Nanobody variants against a primase/NTPase C-terminal domain protein

A tryptophan in a surface loop is the most distinctive residue of this site, which also takes in several strands and a helix bearing lysine and arginine. The target is a DNA primase/nucleoside triphosphatase C-terminal domain-containing protein from Gammaproteobacteria, and the binder is a 120-residue nanobody. All structures and effects on binding here are a prediction model's guesses, presumably sensible but not measured.

Target sequence: MPNPLKVLDHSFKSQMEAEQFFYGIRDKYLAIGGDIKDSADFDLLCELYVKYCEYTDWPLPASPIAFYTRNISRGVGPKGGTTQGFVVKFNNGSEQEFSAKRAIRALASR

Starting nanobody: EVQLVESGGGLVQPGGSLTLSCAASGSTISNYTLAWYRQAPGKKRELVAGINSKGAAVYMDSVKGRFTISRDNAKNSVYLQMNSLRAEDTAVYYCAALDFADDYDEDDYWGQGTLVTVSS

Modelled complex:
Amino acid sequence: MPNPLKVLDHSFKSQMEAEQFFYGIRDKYLAIGGDIKDSADFDLLCELYVKYCEYTDWPLPASPIAFYTRNISRGVGPKGGTTQGFVVKFNNGSEQEFSAKRAIRALASR
Amino acid sequence: EVQLVESGGGLVQPGGSLTLSCAASGSTISNYTLAWYRQAPGKKRELVAGINSKGAAVYMDSVKGRFTISRDNAKNSVYLQMNSLRAEDTAVYYCAALDFADDYDEDDYWGQGTLVTVSS
Repeated sequence: MPNPLKVLDHSFKSQMEAEQFFYGIRDKYLAIGGDIKDSADFDLLCELYVKYCEYTDWPLPASPIAFYTRNISRGVGPKGGTTQGFVVKFNNGSEQEFSAKRAIRALASR
Repeated sequence: EVQLVESGGGLVQPGGSLTLSCAASGSTISNYTLAWYRQAPGKKRELVAGINSKGAAVYMDSVKGRFTISRDNAKNSVYLQMNSLRAEDTAVYYCAALDFADDYDEDDYWGQGTLVTVSS
């Protein structure tokens, strides 16, 4: 059954639609590099991550100030190889990698 | 596949301390976010503390300043130092290895729990 969700002004009829949207942002910044900040892309990612934390009862360590993208190595085994993901940067200097798909599922489940 | 085994639970007086340990086997946990959750009777399971692969920690408000999470990747282990224990900390404590960057929940791993009882 589709689970619609909203992130700011963007409405998605399903989790898959939201995934495609956020994967588009990820792929854009994998190509051009650099931090995602002071932009509409930042605002969307910030709401996504903050709501993900809220809905999973995961504390924010500090305020998000930027995002970036990177390849993430998994090592060997069934999950071996490289995946791509987001990293949030906080104003206290810490960082956290996260899955857009997990975040979207958390929002859609509310 | 990762197996997690908690230890260190027990009976302790209010104001006392305990150290919980969680040993992982099967695979290295160095790329995981590690966490301690707890569940008291009749309540939902709640996050107590988490520590990401880079060592950054988060805590629920009620345990800040009293509990410390740490990890030792060489020993494939995570720890919870619990100080100034209170009756409301009584719960079964669970260790978890969470792959925040992975798109599938099926790769999260949970231990079977260790009981902490804080009682006069």

Numbering runs sequentially along each chain, without an antibody scheme. At the start, nanobody T33, A35, L47, V58, L98 and F100 surround target W58, while an aspartate-rich CDR3 faces target R74, K79, R102 and R105. Every mutation is in the nanobody, and each variant is built on and compared with the running best.

Variant 1. V58W changes a CDR2 valine resting on target W58, P59 and P61, and D103L replaces a CDR3 aspartate that hydrogen-bonds to target Y23 and S99 and touches K101. Predicted affinity is far lower. The model cannot place the nanobody reliably, so crowding at 58 and lost polar contacts at 103 are only possible explanations.

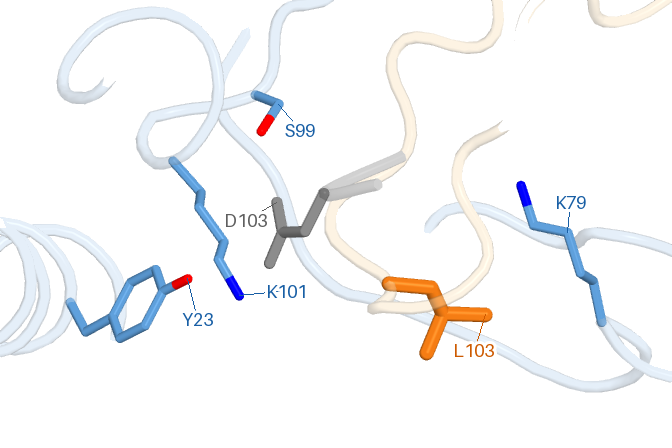
D103L laid onto the earlier pose near target Y23, K79, S99 and K101, with the old side chain gray, the new one orange and target residues blue. The close-ups each come from a single predicted structure, whose polar contacts are dashed; the text counts only contacts that most of the models share.

Variant 2. F100P and D102S alter CDR3, where F100 lies against target W58 and Q96 and D102 pairs with target K79. The variant outperforms the start in silico and becomes the running best. P100 touches target E97, and the two positions keep their backbone hydrogen bonds to target S99 and R102. Nanobody D107 gains a salt bridge to target R74. Proline may stiffen the loop usefully, but neither mutation can be credited separately.

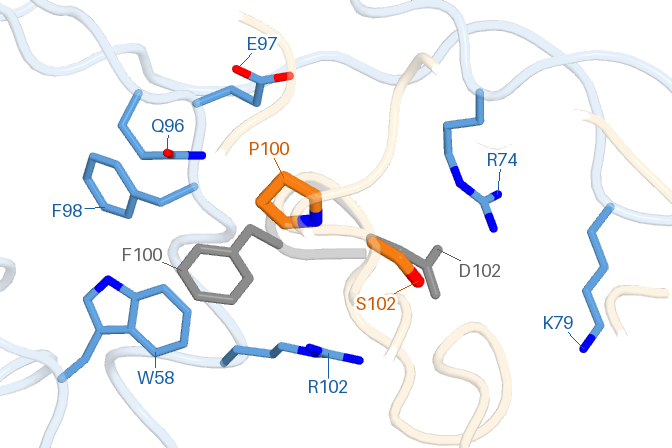
F100P and D102S with target W58, K79, Q96, E97 and R102.

Variant 3. D99S removes a CDR3 carboxylate paired with target R74, and S102T adds a methyl group where the backbone bonds to target R102. Predicted affinity drops. S99 of the nanobody only grazes the target, while T102 meets target I72, R74 and T83 and bonds to target S99. Nanobody P100 loses its own backbone bond to that serine, so the new packing may come at the expense of better contacts.

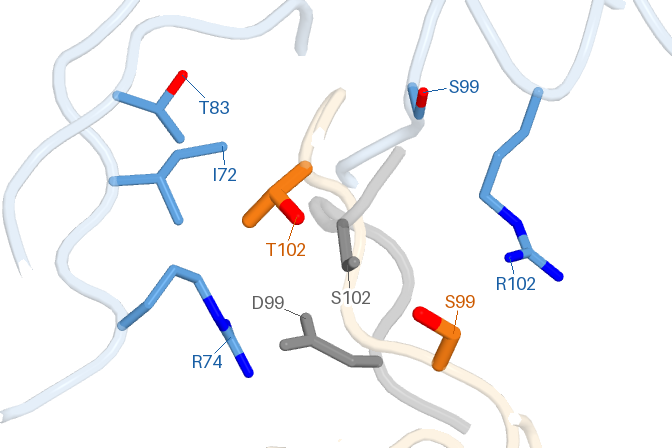
D99S and S102T with target I72, R74, T83, S99 and R102.

Variant 4. Y104A trims a CDR3 tyrosine whose backbone hydrogen-bonds to target R102. This underperforms in silico. The bond disappears, as does the salt bridge from nanobody D107 to target K79. Alanine has the same backbone atoms, so the ring probably helps indirectly, by holding the loop in shape.

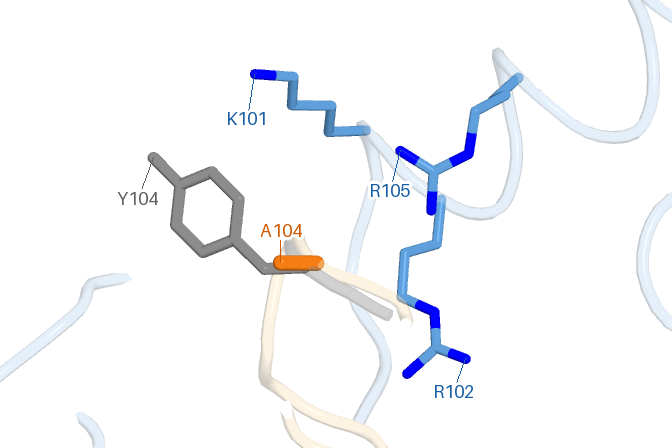
Y104A beside target K101, R102 and R105.

Variant 5. V58K puts a long, charged side chain where valine sits on target W58, P59 and P61. Predicted affinity is lower. The lysine still touches the tryptophan and bonds to the backbone of target T56, but the pose shifts and nanobody A35 and L47 leave target W58. One hydrogen bond seems a poor exchange for that hydrophobic cluster.

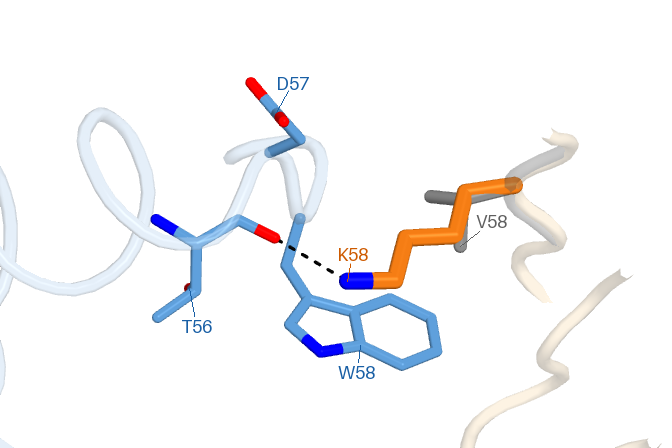
V58K near target T56, D57 and W58, with the old binder laid onto the new pose.

Variant 6. S53R lengthens a CDR2 serine that only just reaches target E97. Predicted affinity is higher, and the mutation is carried forward. The arginine forms a salt bridge with that glutamate, which apparently outweighs any repulsion from target R70 nearby. A long side chain can reach a partner that a short one leaves unused.

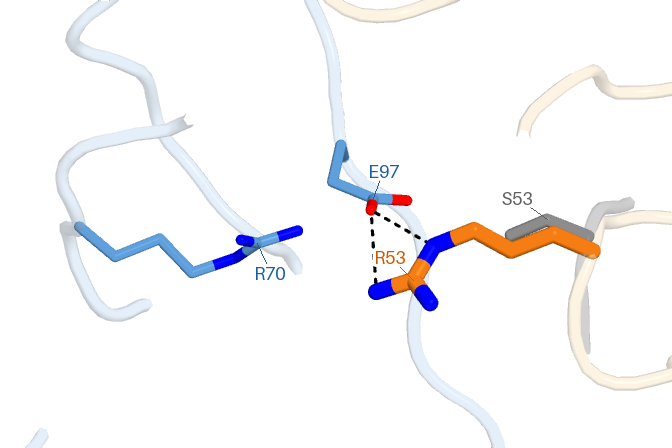
S53R with target R70 and E97.

Variant 7. V58F enlarges the valine on the target's W58, P59 and P61 patch, and Y59V shrinks its CDR2 neighbor, which brushes target P59. The pair underperforms in silico. F58 does not keep the contact with target P61, and V59 has no consistent partner. Small gains elsewhere, such as nanobody M60 against target P59, may not make up for a poorer fit here.

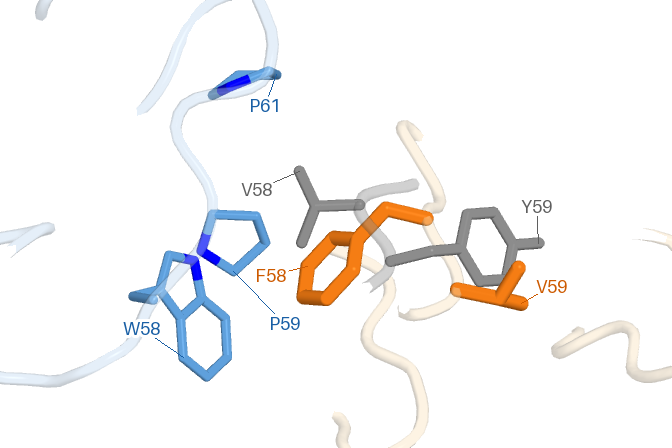
V58F and Y59V with target W58, P59 and P61.

Variant 8. L98I and D99E are conservative CDR3 mutations, at a leucine touching target W58 and an aspartate paired with target R74. The result is lower predicted affinity. I98 hardly reaches the tryptophan, and E99 trades the salt bridge for packing against the arginine and a bond to the backbone of target G75. Looser packing on the tryptophan is a plausible cause, though the two effects cannot be separated.

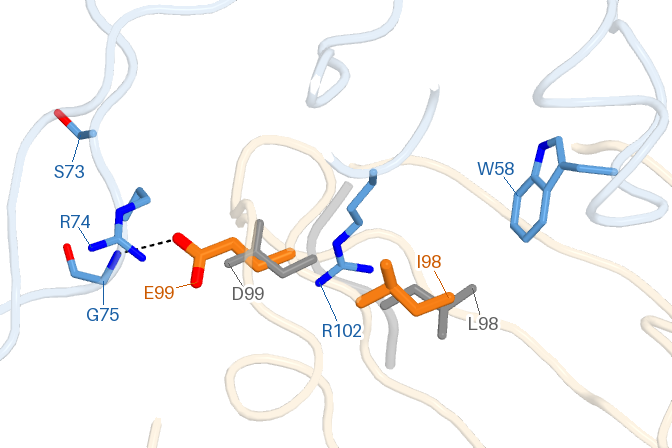
L98I and D99E with target W58, S73, R74, G75 and R102.

Variant 9. D103G removes the side chain of a residue contacting target S99, K101 and R105, while D108Y replaces a CDR3 aspartate paired with target R102. This variant underperforms by a wide margin in silico. No dependable pose emerges. A more flexible loop and the loss of two negative charges beside a basic helix could both contribute.

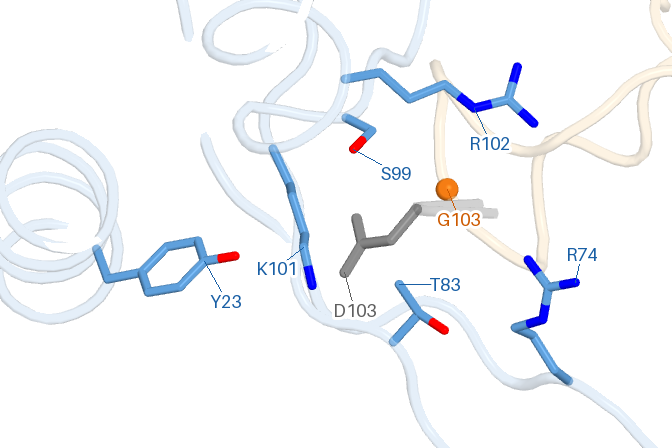
D103G laid onto the earlier pose, near target Y23, S99, K101 and R102.

Variant 10. Y104L places a sizable aliphatic residue at the tyrosine whose backbone bonds to target R102. Predicted affinity falls. Like alanine, leucine loses that bond and only skims the arginine, although nanobody D99 picks up a backbone bond to it. Hydrophobic bulk alone does not seem to replace the tyrosine.

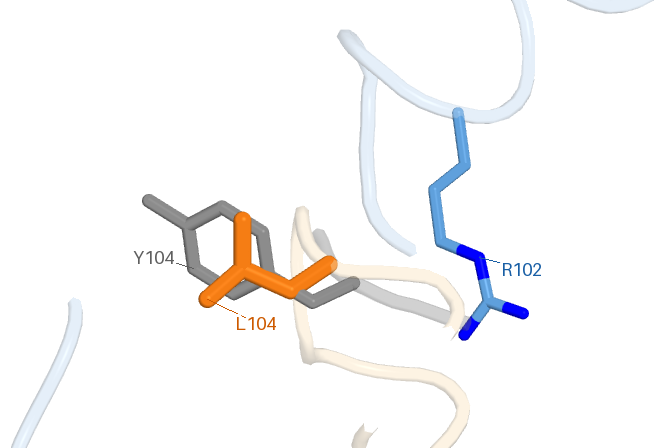
Y104L beside target R102.

Variant 11. V58R changes the valine on target W58, P59 and P61, and D105E extends a CDR3 aspartate bridging target R102 and R105. Together they underperform in silico. R58 keeps all three packing partners and adds hydrogen bonds to target Y49 and the P59 backbone, while E105 pairs only with target R105. The contacts do not readily explain the result, though stripping water from an arginine on a hydrophobic patch may be costly.

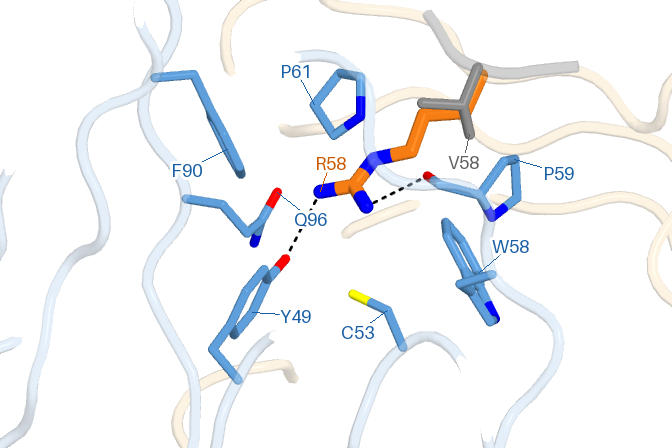
V58R among target Y49, W58, P59, P61 and Q96.

Variant 12. Y59A shortens the tyrosine that lightly touches target P59, and L98P replaces the leucine lying against target W58. Predicted affinity is much lower. A59 remains peripheral, and P98 makes no lasting contact with the target. Proline may both uncover the tryptophan and distort the base of CDR3, although a cost from Y59A cannot be excluded.

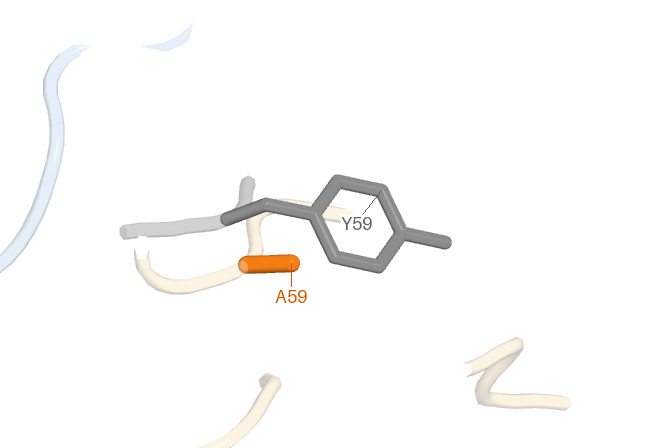
Y59A, with no target residue close enough to be drawn.

Variant 13. V58W, at the valine on the target's tryptophan and prolines, is now combined with D103Q, which puts a neutral amide at the aspartate contacting target S99, K101 and R105. In silico, it underperforms badly. The model settles on no trustworthy pose. Keeping position 103 polar is not enough in this combination, and either bulk at 58 or the missing charge could be responsible.

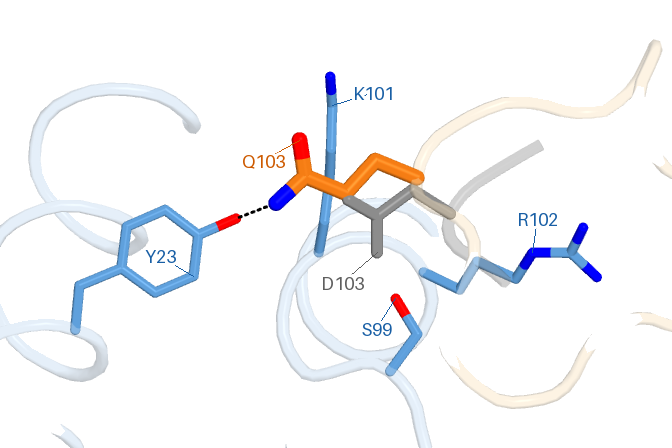
D103Q with target Y23, S99, K101 and R102.

Variant 14. P100W replaces the proline touching target E97, and D105L replaces the aspartate bridging target R102 and R105. Predicted affinity is higher, making this the running best. W100 keeps the backbone bond to target S99 and contacts target Y49, Y52, W58, Q96, E97 and F98. L105 lies against target R102, and nanobody N31 gains contacts with target R74 as D99 loses its salt bridge there. Filling an aromatic pocket with the large indole ring is the likeliest benefit, but the mutations are not tested apart.

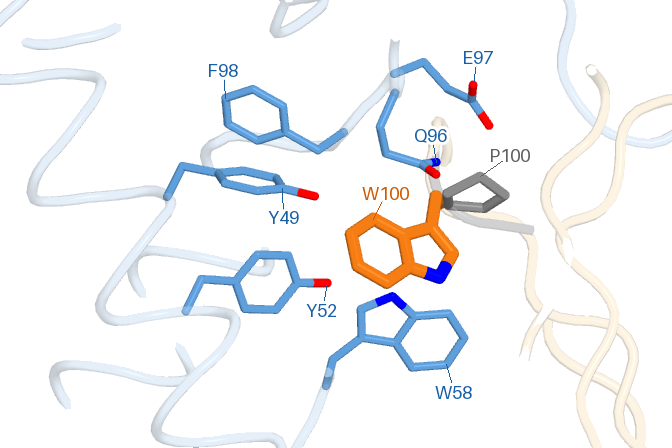
P100W among target Y49, Y52, W58, Q96, E97 and F98.

Variant 15. D103S puts a small, neutral hydroxyl side chain at the aspartate that bonds to target S99 and R105 and rests on K101. Predicted affinity falls steeply. Serine retains all three contacts, so they do not explain the drop. The negative charge itself may matter beside the basic helix, which would also fit the leucine, glycine and glutamine variants.

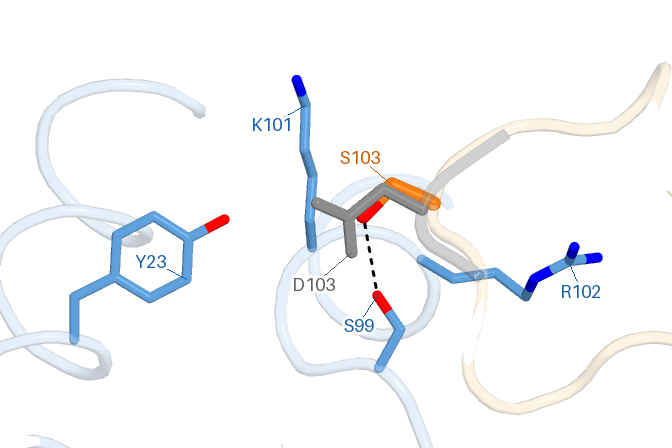
D103S with target Y23, S99, K101 and R102.

Variant 16. N31H changes a CDR1 asparagine that touches target S73 and R74 and bonds to the latter's backbone, and D99E lengthens the aspartate now contacting target R74, G75 and R102. The combination strongly underperforms in silico. H31 lies against target R74 and G75 without the hydrogen bond, while E99 keeps the aspartate's contacts. Nanobody S27 and Y32 lose target V76 and G75, respectively, suggesting that the larger residues disturb how CDR1 sits.

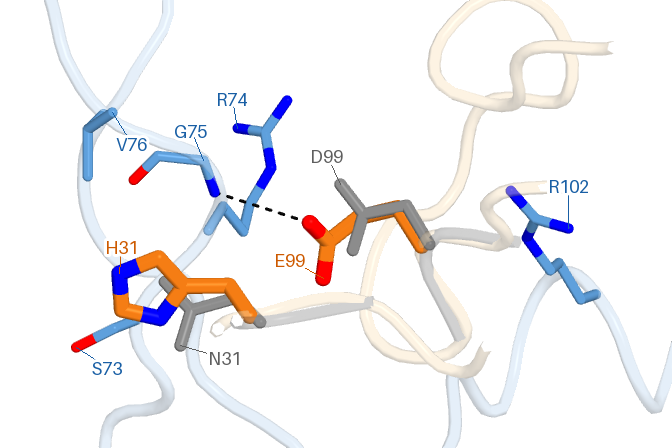
N31H and D99E with target S73, R74, G75, V76 and R102.

Variant 17. D108Y, this time alone, replaces the aspartate paired with target R102. It gives far lower predicted affinity. The tyrosine finds no stable partner, and nanobody S27, Y32 and R53 also lose packing contacts. The salt bridge probably anchors the end of CDR3 and helps orient the rest of the nanobody.

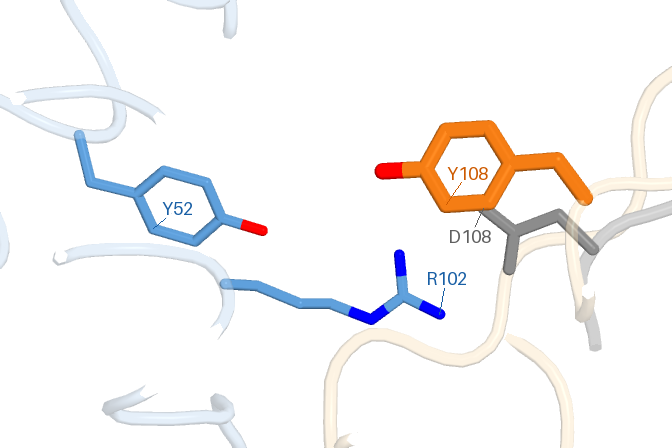
D108Y with target Y52 and R102.

The best design overall is variant 14, whose predicted affinity is far higher than that of the start and whose interface is modelled with confidence. It carries S53R, F100W (by way of proline), D102S and D105L.

Final nanobody: EVQLVESGGGLVQPGGSLTLSCAASGSTISNYTLAWYRQAPGKKRELVAGINRKGAAVYMDSVKGRFTISRDNAKNSVYLQMNSLRAEDTAVYYCAALDWASDYLEDDYWGQGTLVTVSS

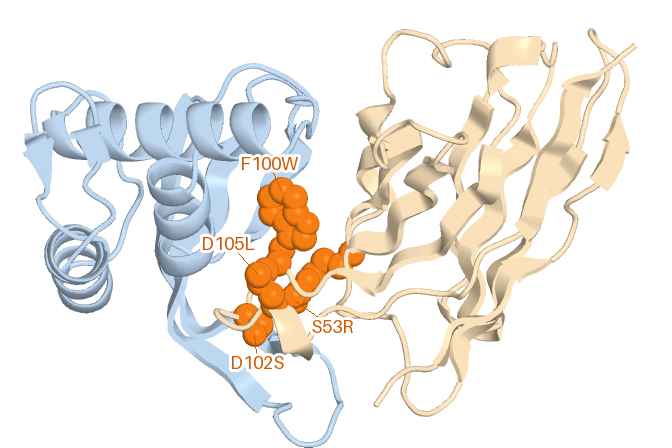
The final complex, with the target pale blue, the nanobody pale orange and side chains that differ from the start as orange spheres.

The predictions favor a binder that encloses target W58 with largely hydrophobic side chains, here T33, A35, L47, V58, L98 and W100. Tryptophan at 100 also reaches the pocket formed by target Y49, Y52 and F98 while keeping a backbone bond to target S99. Position 58 does best as a compact valine, and position 98 as leucine.

Along the target's basic helix, they favor aspartates at nanobody 103 and 108, with tyrosine at 104 apparently supporting the loop. Other acids are dispensable, since serine at 102 and leucine at 105 both occur in improved variants. Along the strands, they favor nanobody R53 opposite target E97, and keeping nanobody N31 and D99 beside target R74.

The changes to avoid, on these predictions, are neutralizing 103 or 108, removing the ring at 104, and putting a positive charge at 58. Bulky aromatics at 58, proline at 98 and replacements at 31, 59 or 99 also look unfavorable, though that evidence comes only from paired mutations.